The target is a transcriptional repressor from Actinomycetota, possibly just one domain of it.

Target sequence: MPRAVPSAAVDEIIDVLRAAGERITTAKRALVSELLGSTAHVTAEELIERVQKVHPDVNKSTIYRILHSLEAHGIVEHVHLGHSAAVYHLSGKTHHHLVCESCGRVQEVPEATLAAIARKLRHDFGFSANLRHFAISGHCETCG

Starting nanobody, numbered sequentially along the chain: EVQLVESGGGLVQAGGSLRLSCVASGITISRAPLAWYRQPPGNERDWVATIIGGLTIYADSVKGRFTVSRDNAKNTLYLQMNSLEPEDTATYYCWDLINKIWGQGTLVTVSS

Modelled complex:
């Protein structure tokens, strides 16, 4: 297995955006870089803060506009974790969570578990579930 | 854990076709940002194609000859390679842009 990670991962996403007719700005590149570098979900406010640390002249309305454009292309998705603000991530990340109502702990659900849940709903109820955008509330082992 | 496993490589004559598969586990491939790369013998890895959301882009050297597709039921990414040329000889890798995971690679040899 190659151990080298391409330094051009940001450039790959940017090339896709350019091919889709998007104008590539400093703000757009910075935002994509922050999204790619994040291993967890981030709020728009966190993204604004991180981009503005490097590019102080980028205003929040620009960040929101870019996020909406990326979402329209299917590159970015958002999800609500309980009653919190929307969080954003690059498409393809697991975005289904178990949320503890007592302590607020969030645990990600493995894709295999989601697939099994979807199959059982289809088998038992004939229902084709859309499991892309939901959180399941309950109590974690500690609070339980 | 995320894993990518390529298959479908082999020996093919110039002008032929071959379809590579990349089977994923630990991610849902339907919208995942994924790419195909290739490494010719003795050379550095070259970008082949990237698929993100509903968008696919190709390197100029393969545009019109190679096609990327997904099979969501099998959680598999495909690379259909047509009109193969000896310069397409390489080990082909599947790449997950988000989790930064490479597959093991599958060797394609195009004979003249």
């Amino acid at each position: 297995m190659p151990r080298a990670v391409p330094s051009a991962a940001v450039d790959e996403i940017i090339d896709v955006l350019r091919a889709a007719g998007e104008r590539i700005t400093t703000a757009k590149r910075a935002l994509v870089s922050e999204l790619l570098g994040s291993t967890a979900h981030v709020t728009a406010e966190e993204l604004i803060e991180r981009v503005q640390k490097v590019h102080p002249d980028v205003n929040k309305s620009t960040i929101y506009r870019i996020l909406h454009s990326l979402e329209a292309h299917g590159i970015v998705e958002h999800v609500h974790l309980g009653h919190s603000a929307a969080v954003y991530h690059l498409s393809g990340k697991t975005h289904h969570h178990l949320v503890c109502e007592s302590c607020g702990r969030v645990q990600e659900v493995p894709e295999a578990t989601l697939a099994a849940i979807a199959r059982k709903l289809r088998h038992d109820f004939g229902f084709s579930a859309n499991l892309r955008h939901f959180a399941i509330s309950g109590h974690c082992e500690t609070c339980g | 854990e995320v894993q990518l496993v390529e298959s479908g490589g082999g020996l093919v004559q110039a002008g032929g076709s071959l379809r590579l598969s990349c089977v994923a586990s630990g991610i849902t491939i339907s919208r995942a940002p994924l790419a195909w790369y290739r490494q010719p013998p003795g050379n550095e890895r070259d970008w082949v194609a990237t698929i993100i959301g509903g968008l696919t882009i190709y390197a100029d050297s393969v545009k019109g000859r190679f096609t990327v597709s997904r099979d969501n039921a099998k959680n598999t990414l495909y690379l259909q390679m047509n009109s193969l040329e000896p310069e397409d000889t390489a080990t082909y890798y599947c790449w997950d842009l988000i989790n930064k995971i490479w597959g093991q690679g599958t060797l394609v040899t195009v004979s003249s």

All structures and effects described here come from computation, not from experiment.

Step 1 introduces Ala32→His/Thr50→Arg/Trp95→Arg into the starting design, the first baseline, and predicted affinity decreases. In the baseline, Ala32 in CDR1 grazes target Ser91 and Gly92, Thr50 in CDR2 rests against target Val16, and Trp95 in CDR3 lies on target Pro6. The variant cannot be placed reliably. Putting charges at two nonpolar contacts may be costly, but the mutations are not tested separately.

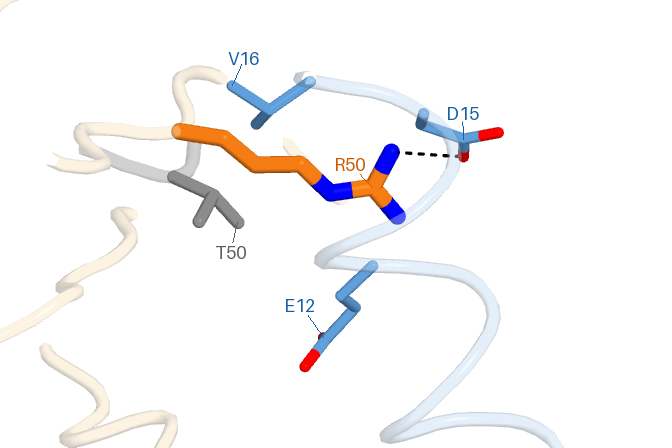
Thr50→Arg near target Glu12, Asp15 and Val16, with the old side chain in gray, the new one in orange and target residues in blue. The close-ups each come from a single predicted structure, whose polar contacts are dashed; only those that persist from model to model count as bonds in the text.

Step 2, Arg31→Tyr/Thr50→Asp/Trp95→Tyr, is predicted to be harmful, and its binding mode is uncertain. Arg31 in CDR1 forms a salt bridge with target Glu77, although it also sits against the like-charged target Arg132. Tyrosine cannot keep that bridge, Asp50 would bring a charge to target Val16, and Tyr95 offers target Pro6 a smaller ring. Any of these could contribute.

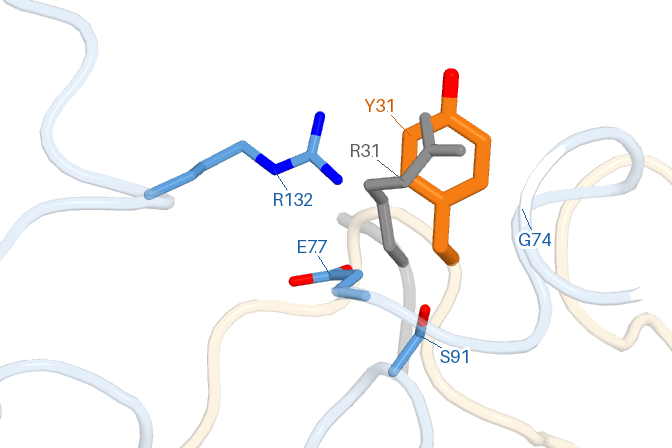
Arg31→Tyr with target Gly74, Glu77, Ser91 and Arg132.

In step 3, Gly26→Ser leaves predicted binding essentially unchanged. This CDR1 glycine only brushes target Glu111, and serine makes no lasting contact. Binder Arg31 is no longer close to target Arg132, with no evident benefit. The baseline keeps glycine.

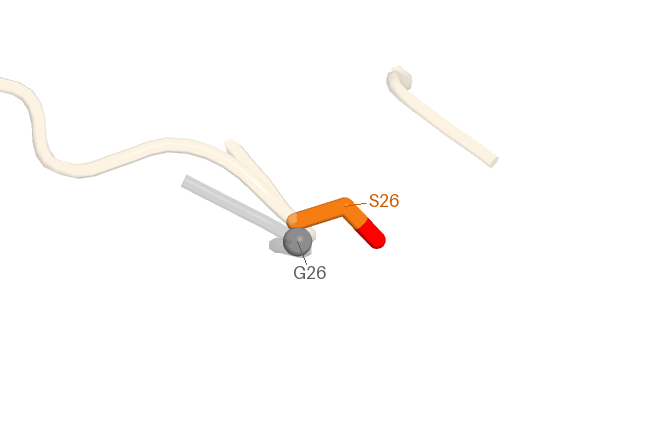
Gly26→Ser, with no target residue near enough to be drawn.

With Thr28→Asn/Leu97→Ser in step 4, predicted affinity falls. Thr28 in CDR1 is peripheral, skimming target Gly92 and Glu111, whereas Leu97 in CDR3 leans on target Glu12. No dependable pose emerges. Losing the leucine's nonpolar bulk is a plausible cause, though Asn28 may share the blame.

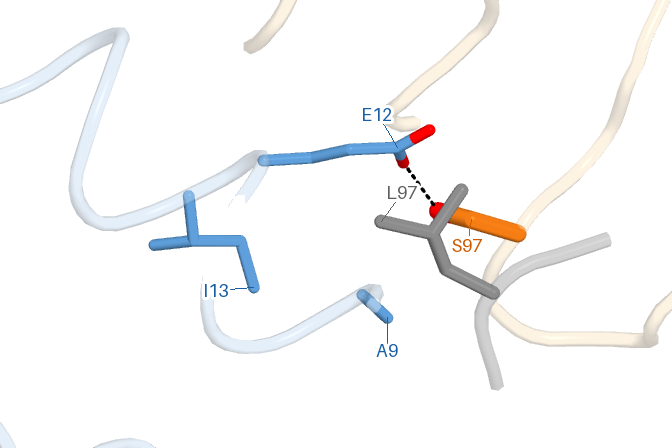
Leu97→Ser beside target Ala9, Glu12 and Ile13.

Step 5 tries Gly26→Asn/Gly53→Tyr/Ile98→Asp, and predicted binding is reduced. Gly53 in CDR2 lies just within reach of target His73 and Gly74, where a ring might not fit. Ile98 in CDR3 makes a hydrophobic contact with target Leu90, which aspartate would suit poorly. Both explanations are tentative, since the variant has no trustworthy placement and also alters the peripheral position 26.

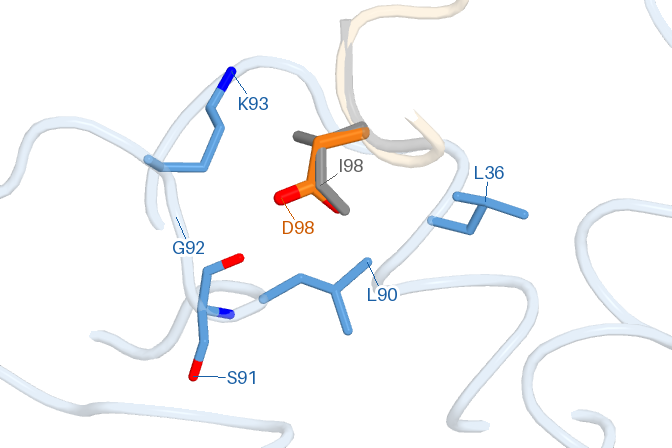
Ile98→Asp laid onto the earlier design's pose, near target Leu90, Ser91, Gly92 and Lys93.

Step 6 combines Gly53→Tyr/Leu55→Val/Ile57→Val, all in CDR2. Predicted affinity decreases, and the pose is again uncertain. In the baseline, Leu55 reaches target Val16, Ala20 and His73, while Ile57 covers target Asp15 and Val16. Two shorter side chains could leave this helical surface less well covered, or Tyr53 could crowd the loop.

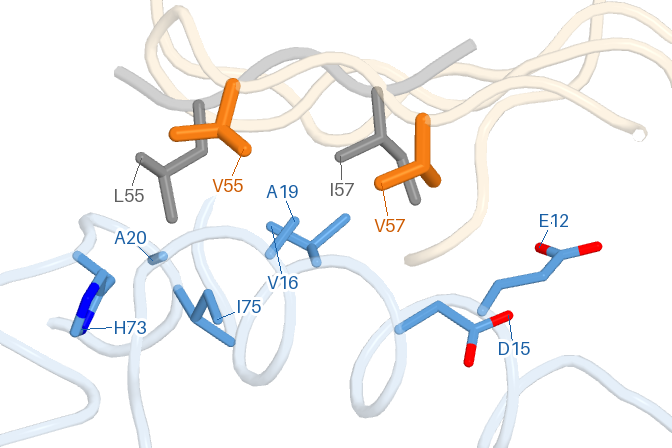
Leu55→Val and Ile57→Val with target Asp15, Val16, Ala19, Ala20 and His73.

Step 7 makes the single mutation Leu97→Lys, which is predicted to be harmful. Lysine might be expected to pair with target Glu12, the residue that the leucine touches, but the model finds no convincing complex. This suggests that the leucine's branched, nonpolar shape is worth more here than a complementary charge.

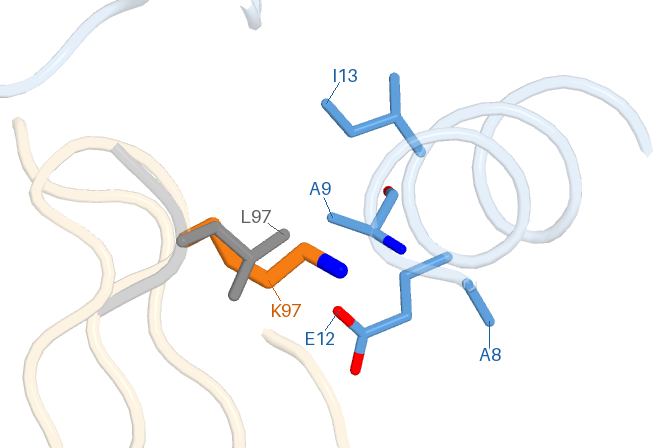
Leu97→Lys laid onto the earlier design's pose, near target Ala8, Ala9, Glu12 and Ile13.

Predicted affinity falls with Leu55→Phe in step 8. Leucine nestles among target Val16, Ala20 and His73, while the phenylalanine variant has no well-defined position on the target. Both side chains are hydrophobic, so the site probably selects for size and shape as well.

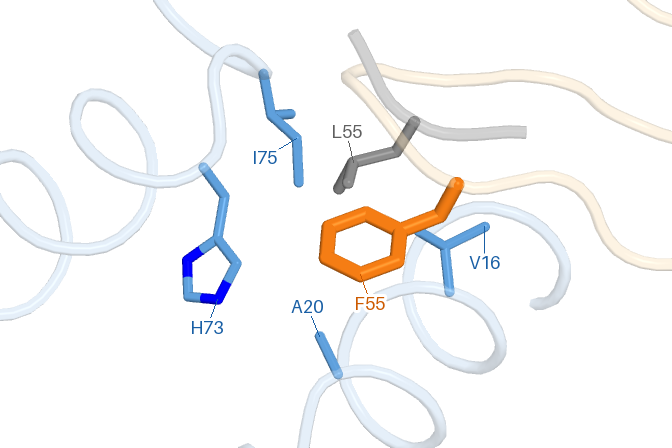
Leu55→Phe with target Val16, Ala20, His73 and Ile75.

In step 9, Lys100→Arg in CDR3 increases predicted affinity. The lysine has no persistent target contact. Arginine forms a salt bridge with target Glu12, hydrogen-bonds to the backbone of target Pro6 and Ser7, and lies against target Ala8. The charge is the same, so the gain probably comes from the reach of the guanidinium group and its ability to serve several acceptors at once.

Elsewhere, binder Trp95 now touches target Glu12 and hydrogen-bonds to it in place of binder Tyr37. Binder Gly54 gains a backbone hydrogen bond with target His73, and Ile57 leaves target Asp15. The Arg100 design becomes the baseline.

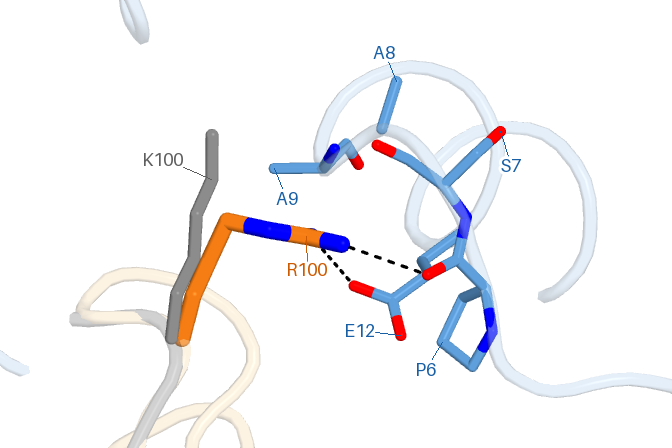
Lys100→Arg with the old binder laid onto the new pose, beside target Pro6, Ser7, Ala8 and Glu12.

Step 10 tests Ile27→Val/Arg100→Leu, and predicted binding is reduced. Val27 in CDR1 settles against target Gly92, which isoleucine only grazes. Leu100 touches target Pro6 but can supply neither the salt bridge nor the hydrogen bonds of arginine, the likeliest source of the loss. Binder Tyr37 and Thr50 pick up hydrogen bonds to target Glu12, while framework Asp46 and Trp102 lose contact with target Pro2 and Val5, respectively.

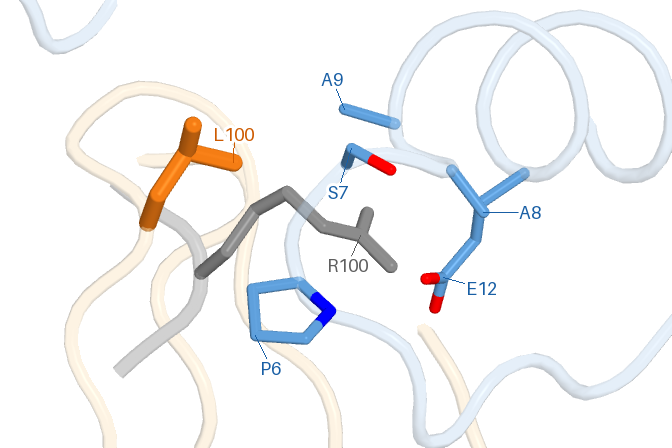
Arg100→Leu with target Pro6, Ser7, Ala8, Ala9 and Glu12.

Step 11, Ser30→Asp/Ile57→Gly, lowers predicted affinity. Asp30 in CDR1 stays at the fringe and forms no salt bridge with nearby target Arg132. Ile57 covers target Val16 and Ala19 in the baseline, whereas glycine hardly reaches Val16. The pose moves, and despite some new contacts, framework Asp46 and Trp47 slip off target Pro2 and Arg3. Loss of the hydrophobic side chain at 57 is a reasonable, though unisolated, explanation.

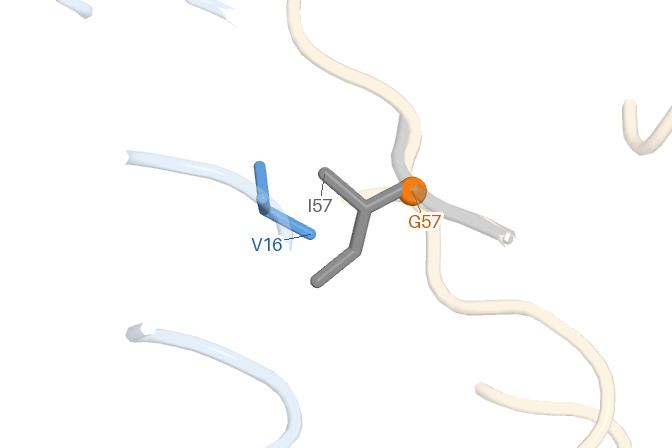
Ile57→Gly near target Val16, with the old binder laid onto the new pose.

For Gly53→Ser/Leu97→Tyr in step 12, predicted affinity falls sharply, and no reliable pose remains. Serine adds a side chain next to target His73 and Gly74, and tyrosine puts a large ring where leucine meets target Glu12. Either could crowd the interface, but the contacts do not explain the size of the drop.

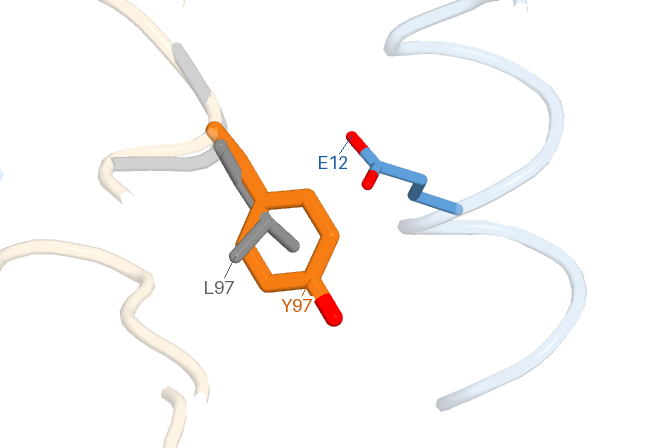
Leu97→Tyr laid onto the earlier design's pose, beside target Glu12.

Step 13 makes Arg100→Leu alone, and it is predicted to be harmful. This time the leucine holds no stable target contact. Arginine's links to target Glu12 and the Pro6–Ser7 backbone disappear, as does the bond between binder Gly54 and target His73. Binder Tyr37 and Thr50 again hydrogen-bond to Glu12 without making up the difference. This mutation can therefore account for a loss in step 10 without Val27.

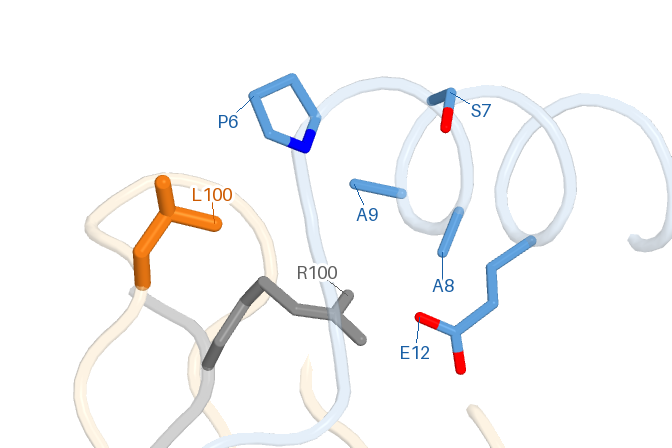
Arg100→Leu as a single mutation, with target Pro6, Ser7, Ala8, Ala9 and Glu12.

In step 14, Ile27→Val/Leu97→Asn/Arg100→Tyr decreases predicted affinity. The nanobody adopts a different pose, in which Val27 and Tyr100 have no consistent partners and Asn97 only skims target Gly74, Glu77 and Ser91. Replacing two CDR3 residues that engage target Glu12 may remove what holds the earlier orientation.

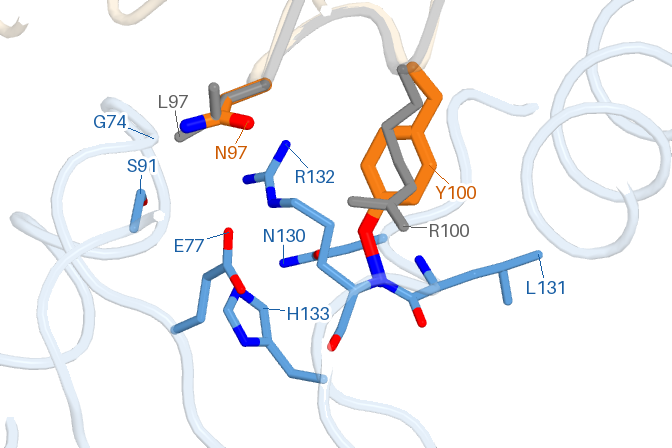
Arg100→Tyr and Leu97→Asn with the old binder laid onto the new pose, shown with target Gly74, Glu77, Ser91 and Arg132.

Step 15, Ser30→Val, is predicted to be harmless but brings no clear gain. Like serine, valine only brushes target Arg132, so added hydrophobicity seems to have little to work on. Binder Arg31 gains a contact with target Gly74. The baseline keeps serine.

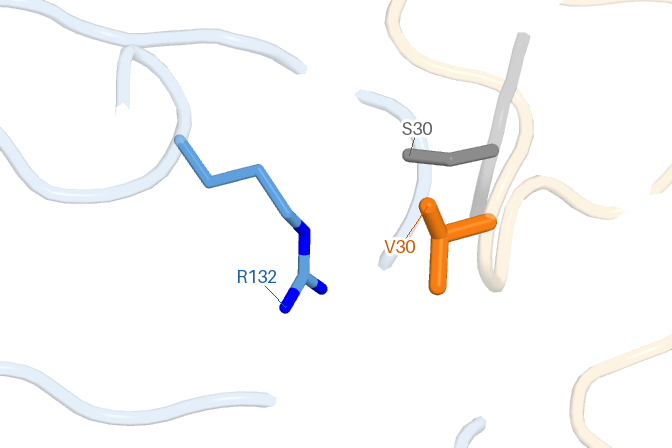
Ser30→Val near target Arg132.

With Gly54→Arg/Ile57→Val/Asn99→Arg in step 16, predicted affinity rises. Arg54 in CDR2 keeps the glycine's backbone hydrogen bond with target His73, lies against that residue and adds a hydrogen bond to the backbone of target Ala72. Val57 retains target Val16 and Ala19 and also meets Ala20. In CDR3, Arg99 hydrogen-bonds to the backbone of target Gly92, where asparagine had no regular partner.

Both arginines thus find backbone acceptors, a plausible source of the gain, although no mutation can be credited individually. Valine at 57, also present in step 6, is evidently acceptable in this setting. All three mutations enter the baseline.

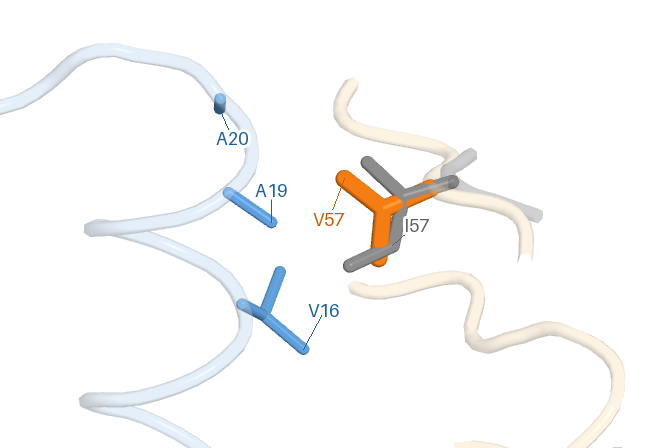
Ile57→Val with target Val16, Ala19 and Ala20.

Step 17 introduces Thr28→Asp/Ile52→Leu, and predicted binding is improved. Thr28 has no stable contact in this baseline, whereas aspartate lies against target Arg132 and forms a salt bridge with it, which Asp30 did not do in step 11. Leu52 in CDR2 touches the same hydrophobic target residues as isoleucine: Ile13, Val16 and Ile75. Binder Ile98 also regains its contact with target Leu90. The salt bridge is the most visible change, but a better leucine fit may contribute. Both mutations are kept.

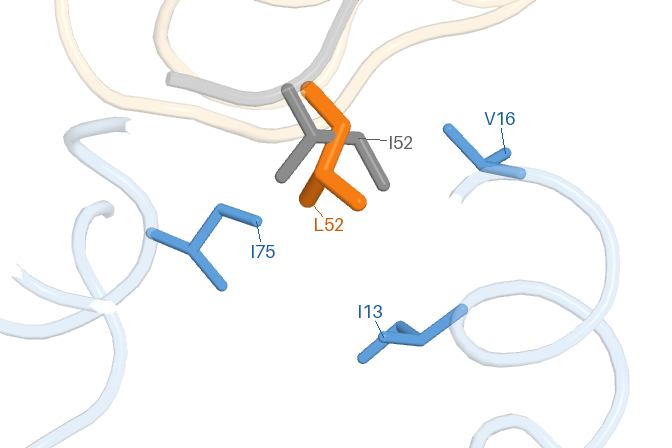
Ile52→Leu with target Ile13, Val16 and Ile75.

The best design overall carries Thr28→Asp/Ile52→Leu/Gly54→Arg/Ile57→Val/Asn99→Arg/Lys100→Arg. Its predicted binding is greatly improved over the start, and its interface is modelled with moderate confidence.

Final sequence: EVQLVESGGGLVQAGGSLRLSCVASGIDISRAPLAWYRQPPGNERDWVATILGRLTVYADSVKGRFTVSRDNAKNTLYLQMNSLEPEDTATYYCWDLIRRIWGQGTLVTVSS

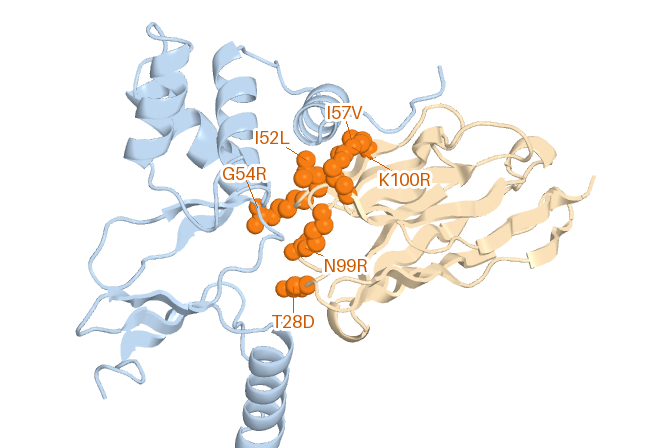
The whole final complex, with the target in pale blue, the binder in pale orange and side chains that differ from the start as orange spheres.

The predictions favor a binder that covers the target's hydrophobic patch at Ile13, Val16, Ala19, Ala20 and Ile75 with modestly sized side chains: Thr50, Leu52, Leu55 and Val57. Target Glu12 is a second center, best served by arginine at binder position 100, with Leu97 against it and hydrogen bonds from Tyr37 and Trp95. Binder Ile98 covers target Leu90, and framework Asp46, Trp47 and Trp102 hold the target's N-terminal loop.

Around these contacts, the predictions favor well-placed polar groups: binder Asp28 opposite target Arg132, Arg31 opposite target Glu77, and Arg54 and Arg99 reaching target backbone. Binder positions 26 and 30 make little difference in the single mutations tried. The clearest things to avoid are phenylalanine at 55, lysine at 97 and leucine in place of Arg100. On weaker evidence from combined mutations, the predictions also disfavor other replacements of Leu97, a side chain at 53, glycine at 57, and charges at 50, 95 or 98.